# Fitting a nanobody to the helical face of a VapC toxin

A surface that mixes carboxylates with aliphatic side chains poses an awkward problem: a binder must cover the greasy parts without stripping water from charges it cannot compensate. Here that surface, mostly helical, belongs to a VapC family toxin from a type II toxin-antitoxin system of Bacteroidota, and the binder is a nanobody.

Target: MRYTQAHLKNQIDFWKNVFKEIIILSLDETCVDTAVLINANLKRKRKQIDLADLLIASTAVSNNLPLVTLNRKHFDRIDELSILD

Starting nanobody: QVKLEESGGGSVQAGGSLRLSCAASGHTSSNALMGWFRQVPGKEREGVARILTIDDNTWYADSVRDRFTISQDNAKNTVYLQMNSLKLEDTAIYYCTLLQPDPNRPGSPIHVWGQGTQVTVSS

In silico complex, binder last:
Amino acid sequence: MRYTQAHLKNQIDFWKNVFKEIIILSLDETCVDTAVLINANLKRKRKQIDLADLLIASTAVSNNLPLVTLNRKHFDRIDELSILD
Amino acid sequence: QVKLEESGGGSVQAGGSLRLSCAASGHTSSNALMGWFRQVPGKEREGVARILTIDDNTWYADSVRDRFTISQDNAKNTVYLQMNSLKLEDTAIYYCTLLQPDPNRPGSPIHVWGQGTQVTVSS
Repeated sequence: MRYTQAHLKNQIDFWKNVFKEIIILSLDETCVDTAVLINANLKRKRKQIDLADLLIASTAVSNNLPLVTLNRKHFDRIDELSILD
Repeated sequence: QVKLEESGGGSVQAGGSLRLSCAASGHTSSNALMGWFRQVPGKEREGVARILTIDDNTWYADSVRDRFTISQDNAKNTVYLQMNSLKLEDTAIYYCTLLQPDPNRPGSPIHVWGQGTQVTVSS
């Protein structure tokens, strides 16, 4: 792979600009509380999901954000979640 | 609309006990997560205790385990926090919280906080 100093600087600047547009969401106590609420409903329906999917959904719900996913059927049982196709 | 009414705060000597109450009114769900956070000035809020109203499952912060007990009276839509063996470090503002689904607004659960009640533990 060949890189000049100018080409490398352009790649670094590109990624800096991409990261400025990305919001990183943390798992805080509100997200965990949301997960408990969602999981309780899923347990009653005997439609539990794995922990990773539960935490993803709960992060989206607690921040009032929709979820974009290629695995819609992993998440469509969650009534509290908005899914974008 | 959901409202929370807190009571039971105050001052007590170390080793003493207090009982906090939080009554929910308005359009409440049978599947709600209710409980208590606390905040010491200059520190982040921390969860104290939670109860899932539909099945009575409870969770506690490690710092209060075996000293505090959360319970509910479903007929009154009220949760209680029994605080025993109080320590100086338990001094904080205690906030009742309620988190429940909103069937009219999917993706937007209802999250309500009380006004807070001061608990002061002295030596």

Every structure and outcome here is a computed prediction, untested at the bench. Numbering is sequential along each chain, with no antibody scheme applied. Each mutant is built on, and compared with, the running best. Initially that is the starting nanobody, which has no reliable placement on the target.

## S30R and P109Y

The binder's S30 lies in CDR1 and P109 in CDR3, neither with a known partner. With arginine and tyrosine there, the binder is predicted to bind less avidly. Its placement stays uncertain, so no contact explains the drop.

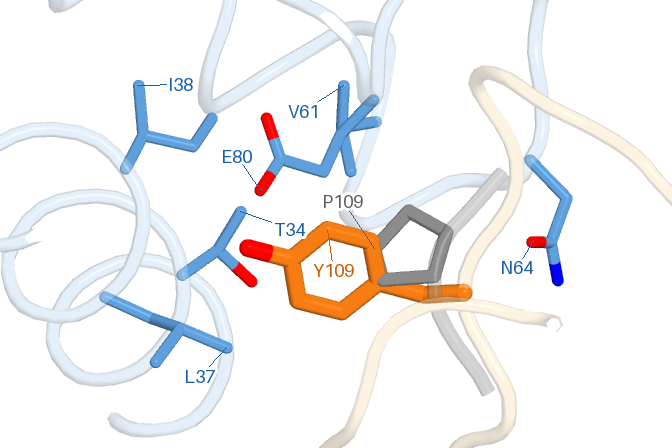
P109Y near target L37, V61 and E80, with the old binder laid onto the new pose; in close-ups the old side chain is gray, the new one orange and target residues blue. Each close-up shows one of several predicted models, with close polar atoms joined by dashes; the text goes by what most predictions agree on, which may be fewer bonds.

## L33A and P109N

This mutant trims the binder's L33 in CDR1 and makes P109 polar, again with no contacts to go on. If we introduce both, the prediction is looser binding. No dependable interface emerges.

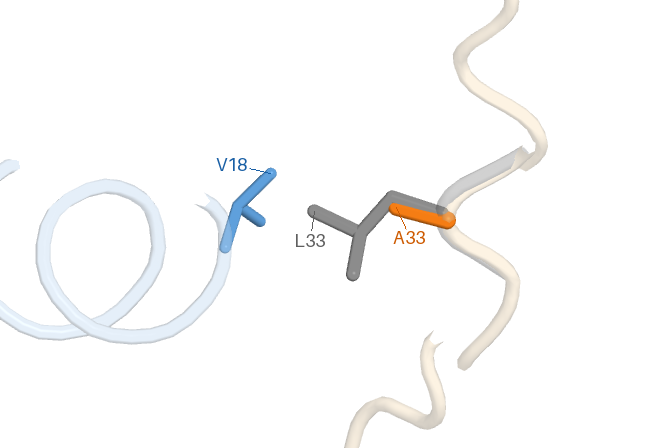
L33A near target V18, with the old binder laid onto the new pose.

## L33F, M34F, D55L and P101A

Here the binder gains two CDR1 aromatics and loses a CDR2 charge and a CDR3 proline, all at positions without assigned partners. Put simply, it is expected to stick less tightly. The added hydrophobic surface finds no definite site.

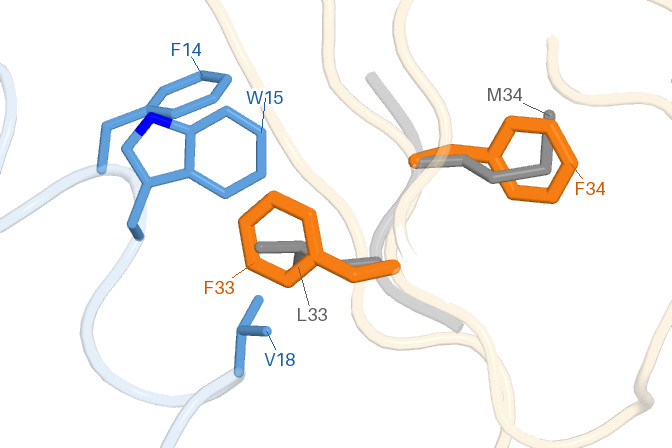
L33F and M34F near target F14, W15 and V18, with the old binder laid onto the new pose.

## P101E

The binder's P101 in CDR3, still without known contacts, becomes glutamate. With this substitution, modelled binding is less avid. The complex remains ill defined, and the starting nanobody stays the running best.

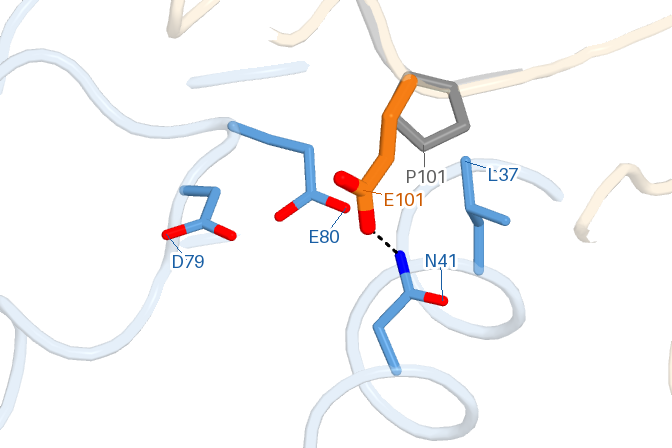
P101E near target L37, N41, D79 and E80, with the old binder laid onto the new pose.

## P101F

The same proline now becomes phenylalanine. If we introduce this ring, we see far tighter predicted binding, and the mutant becomes the running best.

The nanobody now has a defined pose, with F101 against target T34, L37, I38, V61 and E80. That patch is largely nonpolar, and a broad ring probably anchors the loop there in a way that proline and glutamate cannot. As the only change, it can take the credit.

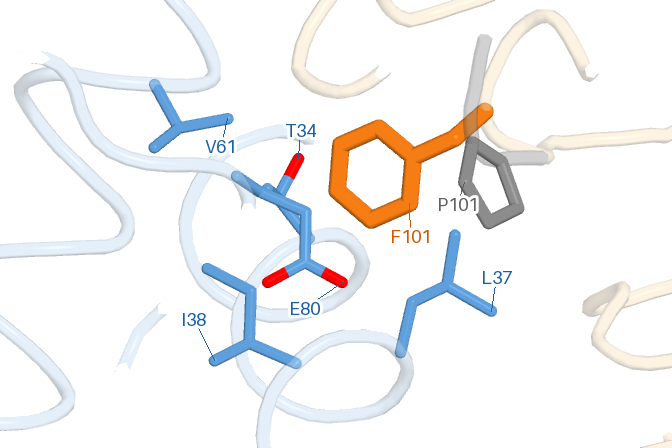
P101F with target T34, L37, I38, V61 and E80.

## I54Y, L99W, G107H and P109T

The binder's I54 in CDR2 rests against target R44, and L99 in CDR3 against target D33 and L37. Its G107 grazes target V61 and E80, and P109 grazes V61 and S62. Put simply, replacing all four is predicted to make it stick far less tightly. The defined pose is lost. Crowding is plausible, since three positions grow substantially, but none can be singled out.

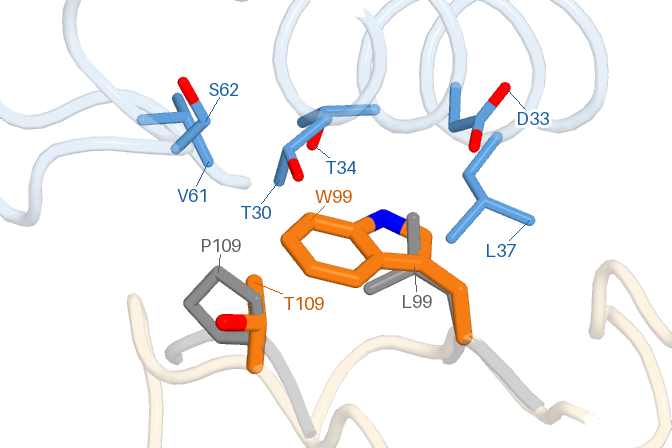
L99W and P109T laid onto the earlier design's pose, near target D33, L37, V61 and S62.

## L52N

The binder's L52 in CDR2 lies against target V36. With asparagine there, it is expected to bind less avidly. N52 only brushes target V36, L37 and A40. An amide of about leucine's size is probably a poor partner for these aliphatic side chains, and we keep leucine.

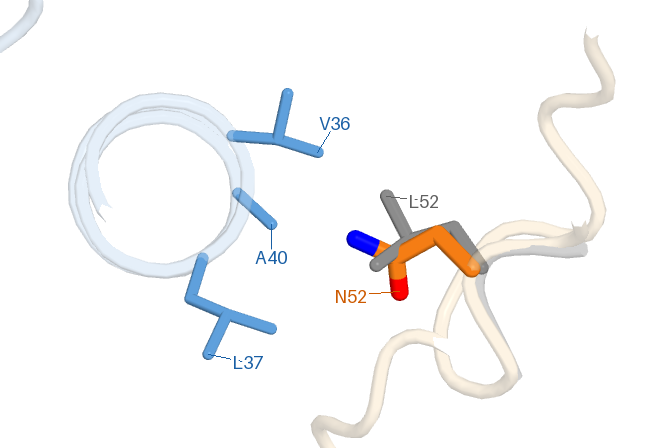
L52N with target V36, L37 and A40.

## L33F, R50S, L99K and P109I

The binder's L33 touches target D33, and its R50 in CDR2 forms salt bridges with target E29 and D33. Its L99 meets target D33 and L37, while P109 skims V61 and S62. If we introduce these four substitutions, computed binding is looser.

The pose shifts. S50 holds no lasting contact, but K99 takes over the salt bridges, while the binder's F33, I109 and I54 reach target V36, L37 and A40, respectively. Lost are the hydrogen bond from binder N31 to target N41, and the contacts of binder F37 with target E29 and binder F101 with target V61. Relocating the positive charge may satisfy the acids at the expense of the wider fit.

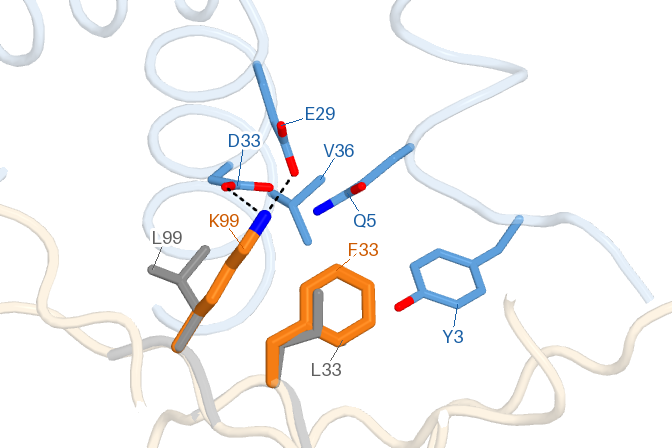
L99K and L33F near target E29, D33 and V36, with the old binder laid onto the new pose.

## R50Y

Now the binder's R50, paired with target E29 and D33, changes alone. Put simply, tyrosine makes the binder stick far less tightly in the prediction. No reliable pose survives. The likely reason is that these acids need a cation: tyrosine offers none, and this time no lysine at binder position 99 stands in.

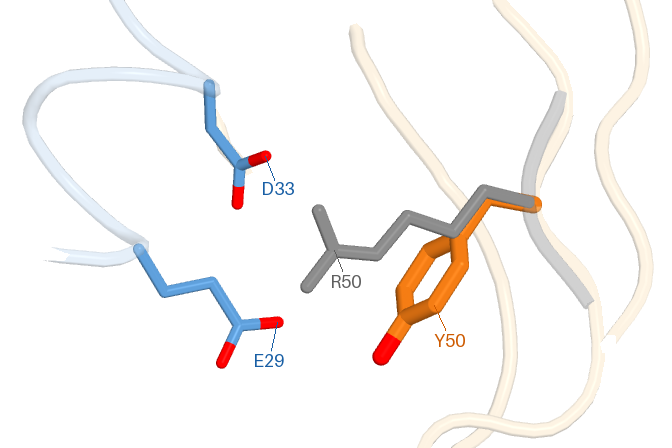
R50Y laid onto the earlier design's pose, near target E29 and D33.

## N31A, R50N, L99I and G107D

The binder's N31 in CDR1 touches target L37 and hydrogen bonds to its backbone and to target N41. Binder R50 pairs with target E29 and D33, L99 meets D33 and L37, and G107 skirts V61 and E80. With all four replaced, predicted binding is far less avid, and the placement becomes uncertain. Removing an amide and a cation while adding an acid near target E80 offers several possible causes.

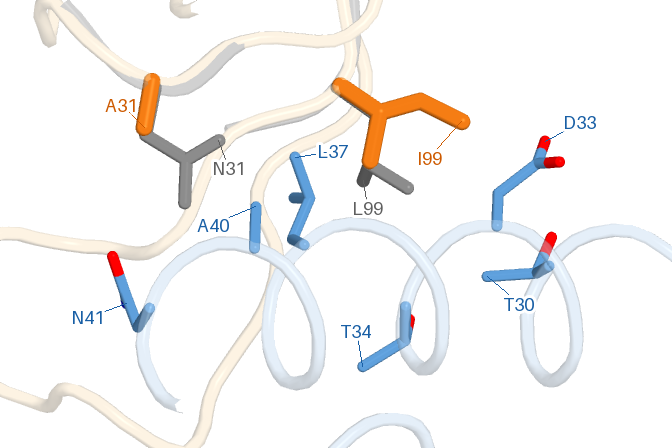
L99I and N31A laid onto the earlier design's pose, near target D33, L37 and N41.

## G107K and H111R

In CDR3, the binder's G107 only grazes target V61 and E80, and H111 only grazes target T30. If we introduce both basic residues, we see tighter modelled binding, and this becomes the running best.

R111 forms a salt bridge with target D33, while K107 lies against target E80 without forming one. Binder S108 gains a hydrogen bond to target N64, and binder W59 meets target V36. The binder's R50 settles against target D33 but loses its bridge to E29, and F101 leaves target T34. Extra positive charge probably suits this acidic surface, though the two contributions cannot be separated.

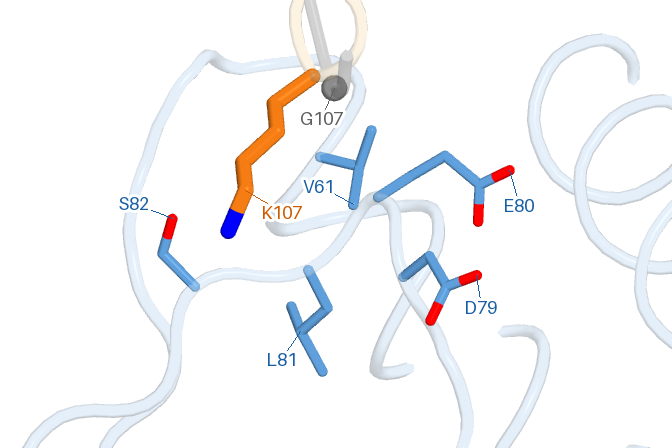
G107K with target V61, D79, E80, L81 and S82.

## L99I and F101E

The binder's L99 contacts target D33 and L37, and F101 covers target L37, I38, V61 and E80. Put simply, these substitutions are expected to make it stick far less tightly. The pose is no longer dependable. A carboxylate on a nonpolar patch beside target E80 is the obvious suspect, although the isoleucine may contribute.

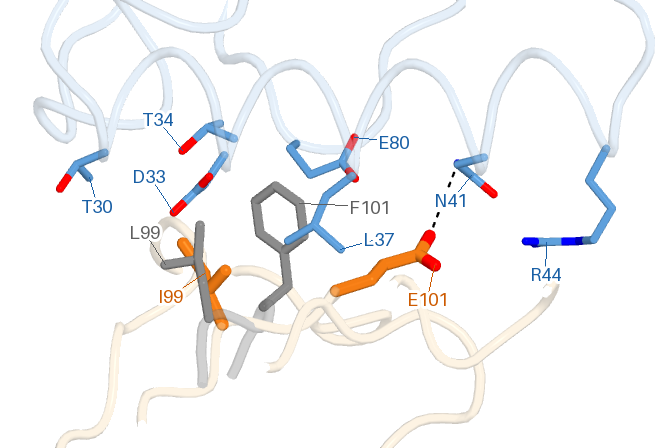
F101E and L99I with target D33, T34, L37 and E80.

## N31Q, L33G, I54P and P109K

Binder N31 hydrogen bonds to target N41 and the L37 backbone. Binder L33 meets target D33, I54 meets R44, and P109 now sits against V61 and S62. With these four changed, computed binding is far less avid. The model cannot place the mutant with confidence. Adding a glycine and swapping prolines in and out could reshape all three loops.

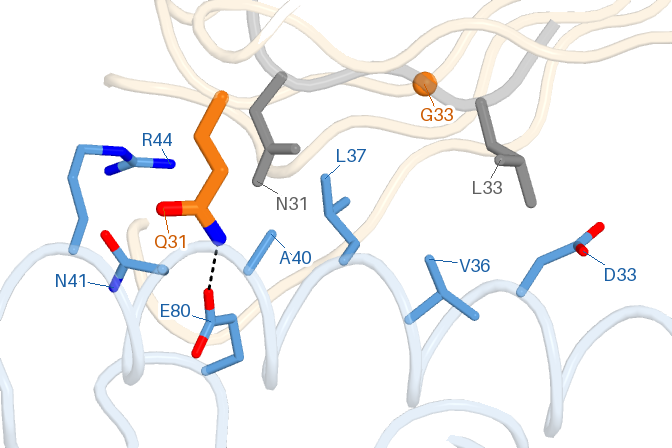
N31Q and L33G with target D33, V36, L37 and N41.

## N31S and F101L

Both side chains shrink: binder N31, bonded to target N41 and the L37 backbone, and binder F101, over target L37, I38, V61 and E80. If we introduce the pair, the prediction is far looser binding.

A pose persists, but S31 merely brushes target L37 and R44, and L101 keeps L37 and E80 while losing I38 and V61. Binder L33 picks up target V36 and L37, whereas binder L52 loses V36 and K107 loses E80. Serine seems too short for the hydrogen bonds and leucine too small for the patch; their shares of the loss are unknown.

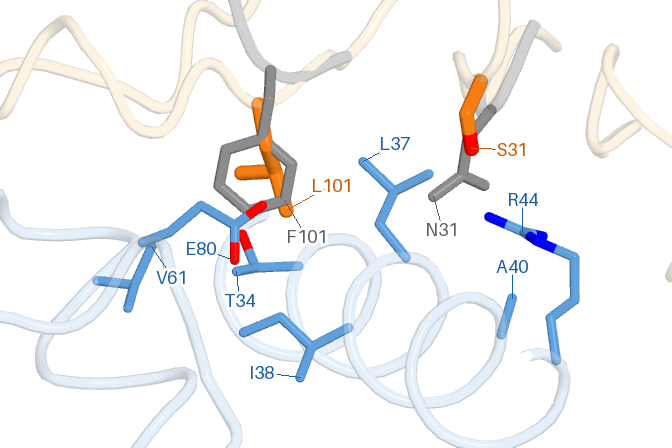
F101L and N31S with target L37, I38, R44, V61 and E80.

## A32Y, R50H, L52I and P109Y

The binder's A32 in CDR1 skims target L37, R50 bridges to D33, L52 touches V36, and P109 lies against V61 and S62. Put simply, this set is predicted to make the binder stick far less tightly. No clear pose remains. Mostly neutral histidine is probably a poor replacement for arginine, and the tyrosines may crowd the interface.

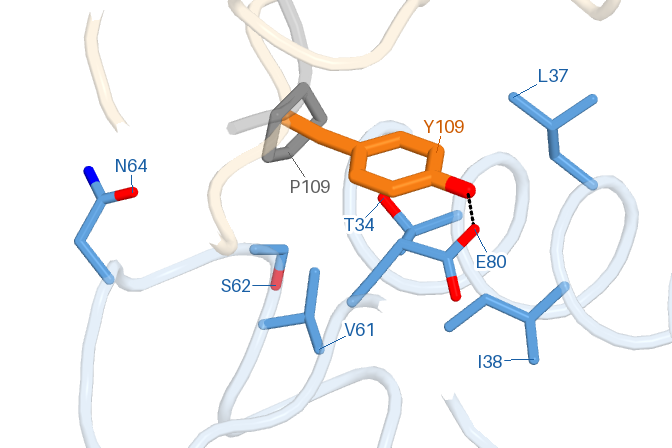
P109Y with target L37, V61, S62 and N64.

## L52M, L99N, F101I and K107F

Binder L52 contacts target V36, and L99 contacts D33 and L37. Binder F101 spans the patch around target I38, and K107 meets E80. With these replaced, the binder is expected to bind far less avidly, and its placement is unresolved. Weakened packing from both 99 and 101 is a reasonable, unisolated explanation.

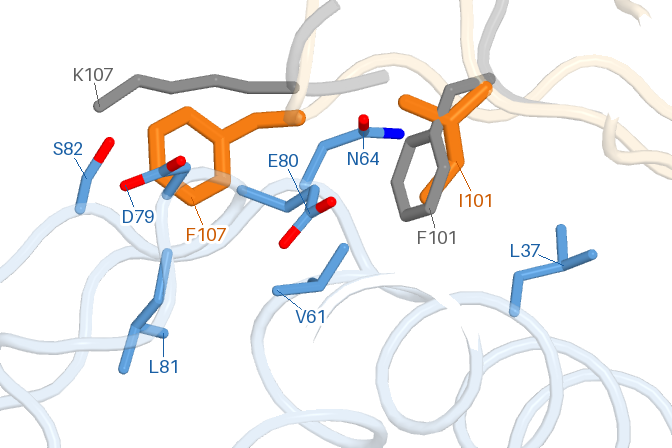
F101I and K107F laid onto the earlier design's pose, near target L37, V61 and E80.

## N31K, L33D, R50K and P109F

Binder N31 bonds to target N41 and the L37 backbone, L33 and R50 both engage target D33, and P109 meets V61 and S62. If we introduce these substitutions, modelled binding is far looser. The pose becomes unreliable. An aspartate facing target D33 could be repelled, and the N31 amide is gone, so we learn little about lysine at 50.

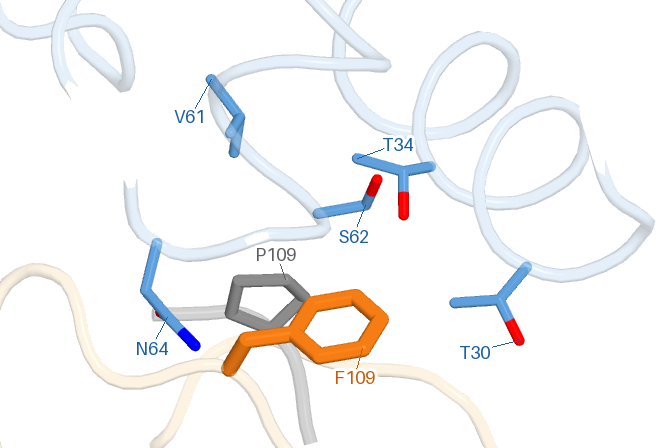
P109F laid onto the earlier design's pose, near target V61, S62 and N64.

## R50K, T53R, L99F and Q100L

Binder R50 bridges to target D33, while T53 in CDR2 has no stable partner. In CDR3, L99 meets target D33 and L37, and Q100 grazes L37. Put simply, this set makes the binder stick more tightly in the prediction, and it becomes the running best.

K50 forms salt bridges with both target E29 and D33, and F99 spreads across target T30, D33, T34 and L37. Binder N31 also regains its packing against target L37. R53 still has no partner and L100 still only grazes L37. The contacts point to K50 and F99 as the likely contributors, though neither is tested alone.

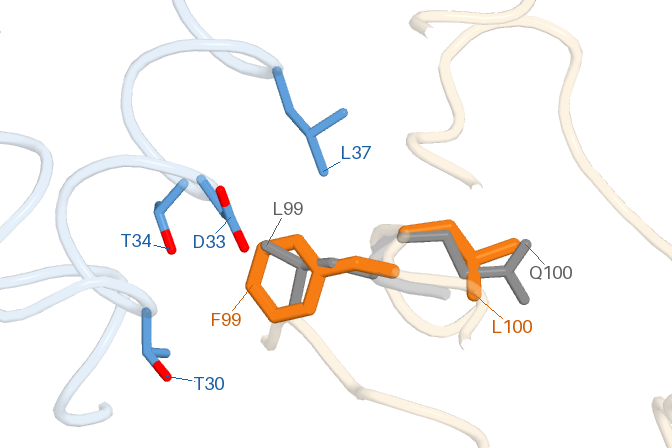
L99F and Q100L with target T30, D33, T34 and L37.

## L33R, F99L, K107G and R111E

Binder L33 touches target D33, F99 covers T30, D33, T34 and L37, K107 meets E80, and R111 bridges to D33. With all four changed, predicted binding is far less avid. The mutant has no trustworthy pose and is set aside. Reversing the charge facing target D33 probably hurts, alongside the loss of the ring and lysine.

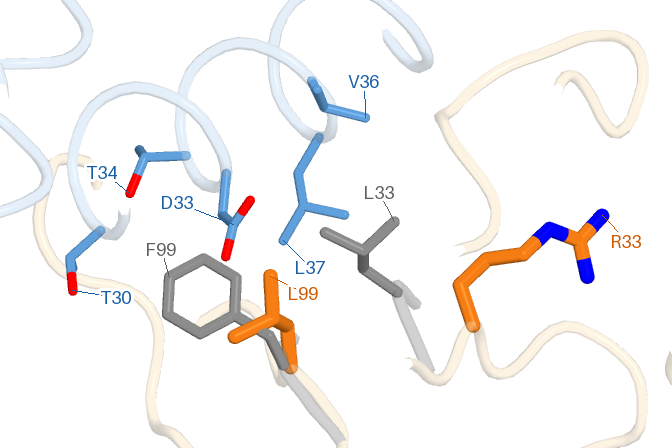
F99L and L33R laid onto the earlier design's pose, near target T30, D33, T34 and L37.

## What this target wants from a binder

The best design carries R50K, T53R, L99F, Q100L, P101F, G107K and H111R. It has a confidently modelled interface and is predicted to bind far better than the start.

Final nanobody: QVKLEESGGGSVQAGGSLRLSCAASGHTSSNALMGWFRQVPGKEREGVAKILRIDDNTWYADSVRDRFTISQDNAKNTVYLQMNSLKLEDTAIYYCTLFLFDPNRPKSPIRVWGQGTQVTVSS

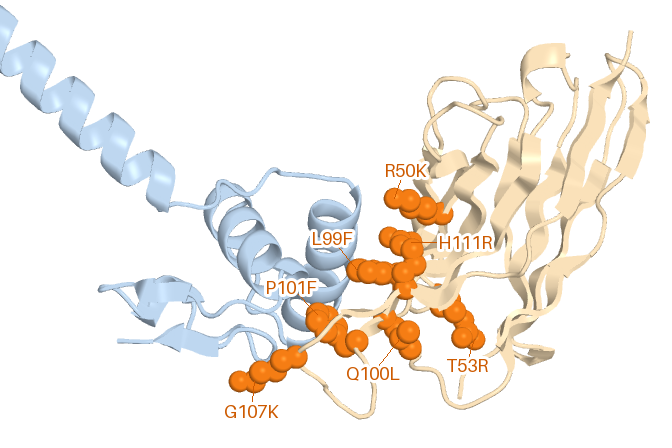
The final complex, with the target pale blue, the binder pale orange and side chains that differ from the start as orange spheres.

The predictions favor an aromatic center with cations alongside. Phenylalanine at binder position 101, covering target L37, I38, V61 and E80, has the clearest support; a second at 99 extends the cover along the helix. Target E29 and D33 call for positive charge, supplied by lysine or arginine at binder 50 and supplemented by R111, while binder K107 rests against target E80.

Around this core, the models favor keeping binder N31 for its hydrogen bonds to target N41 and the L37 backbone, and L52 for nonpolar contact with target V36. Binder L33, framework F37, S108 and P109 complete the rim against target D33, E29, N64 and V61/S62, respectively.

The predictions argue against a neutral residue at binder 50, an amide at 52 and an acid at 101. Less certainly, because the substitutions come in groups, they also disfavor shrinking F101, replacing N31 or P109, and placing acids opposite the target's carboxylates.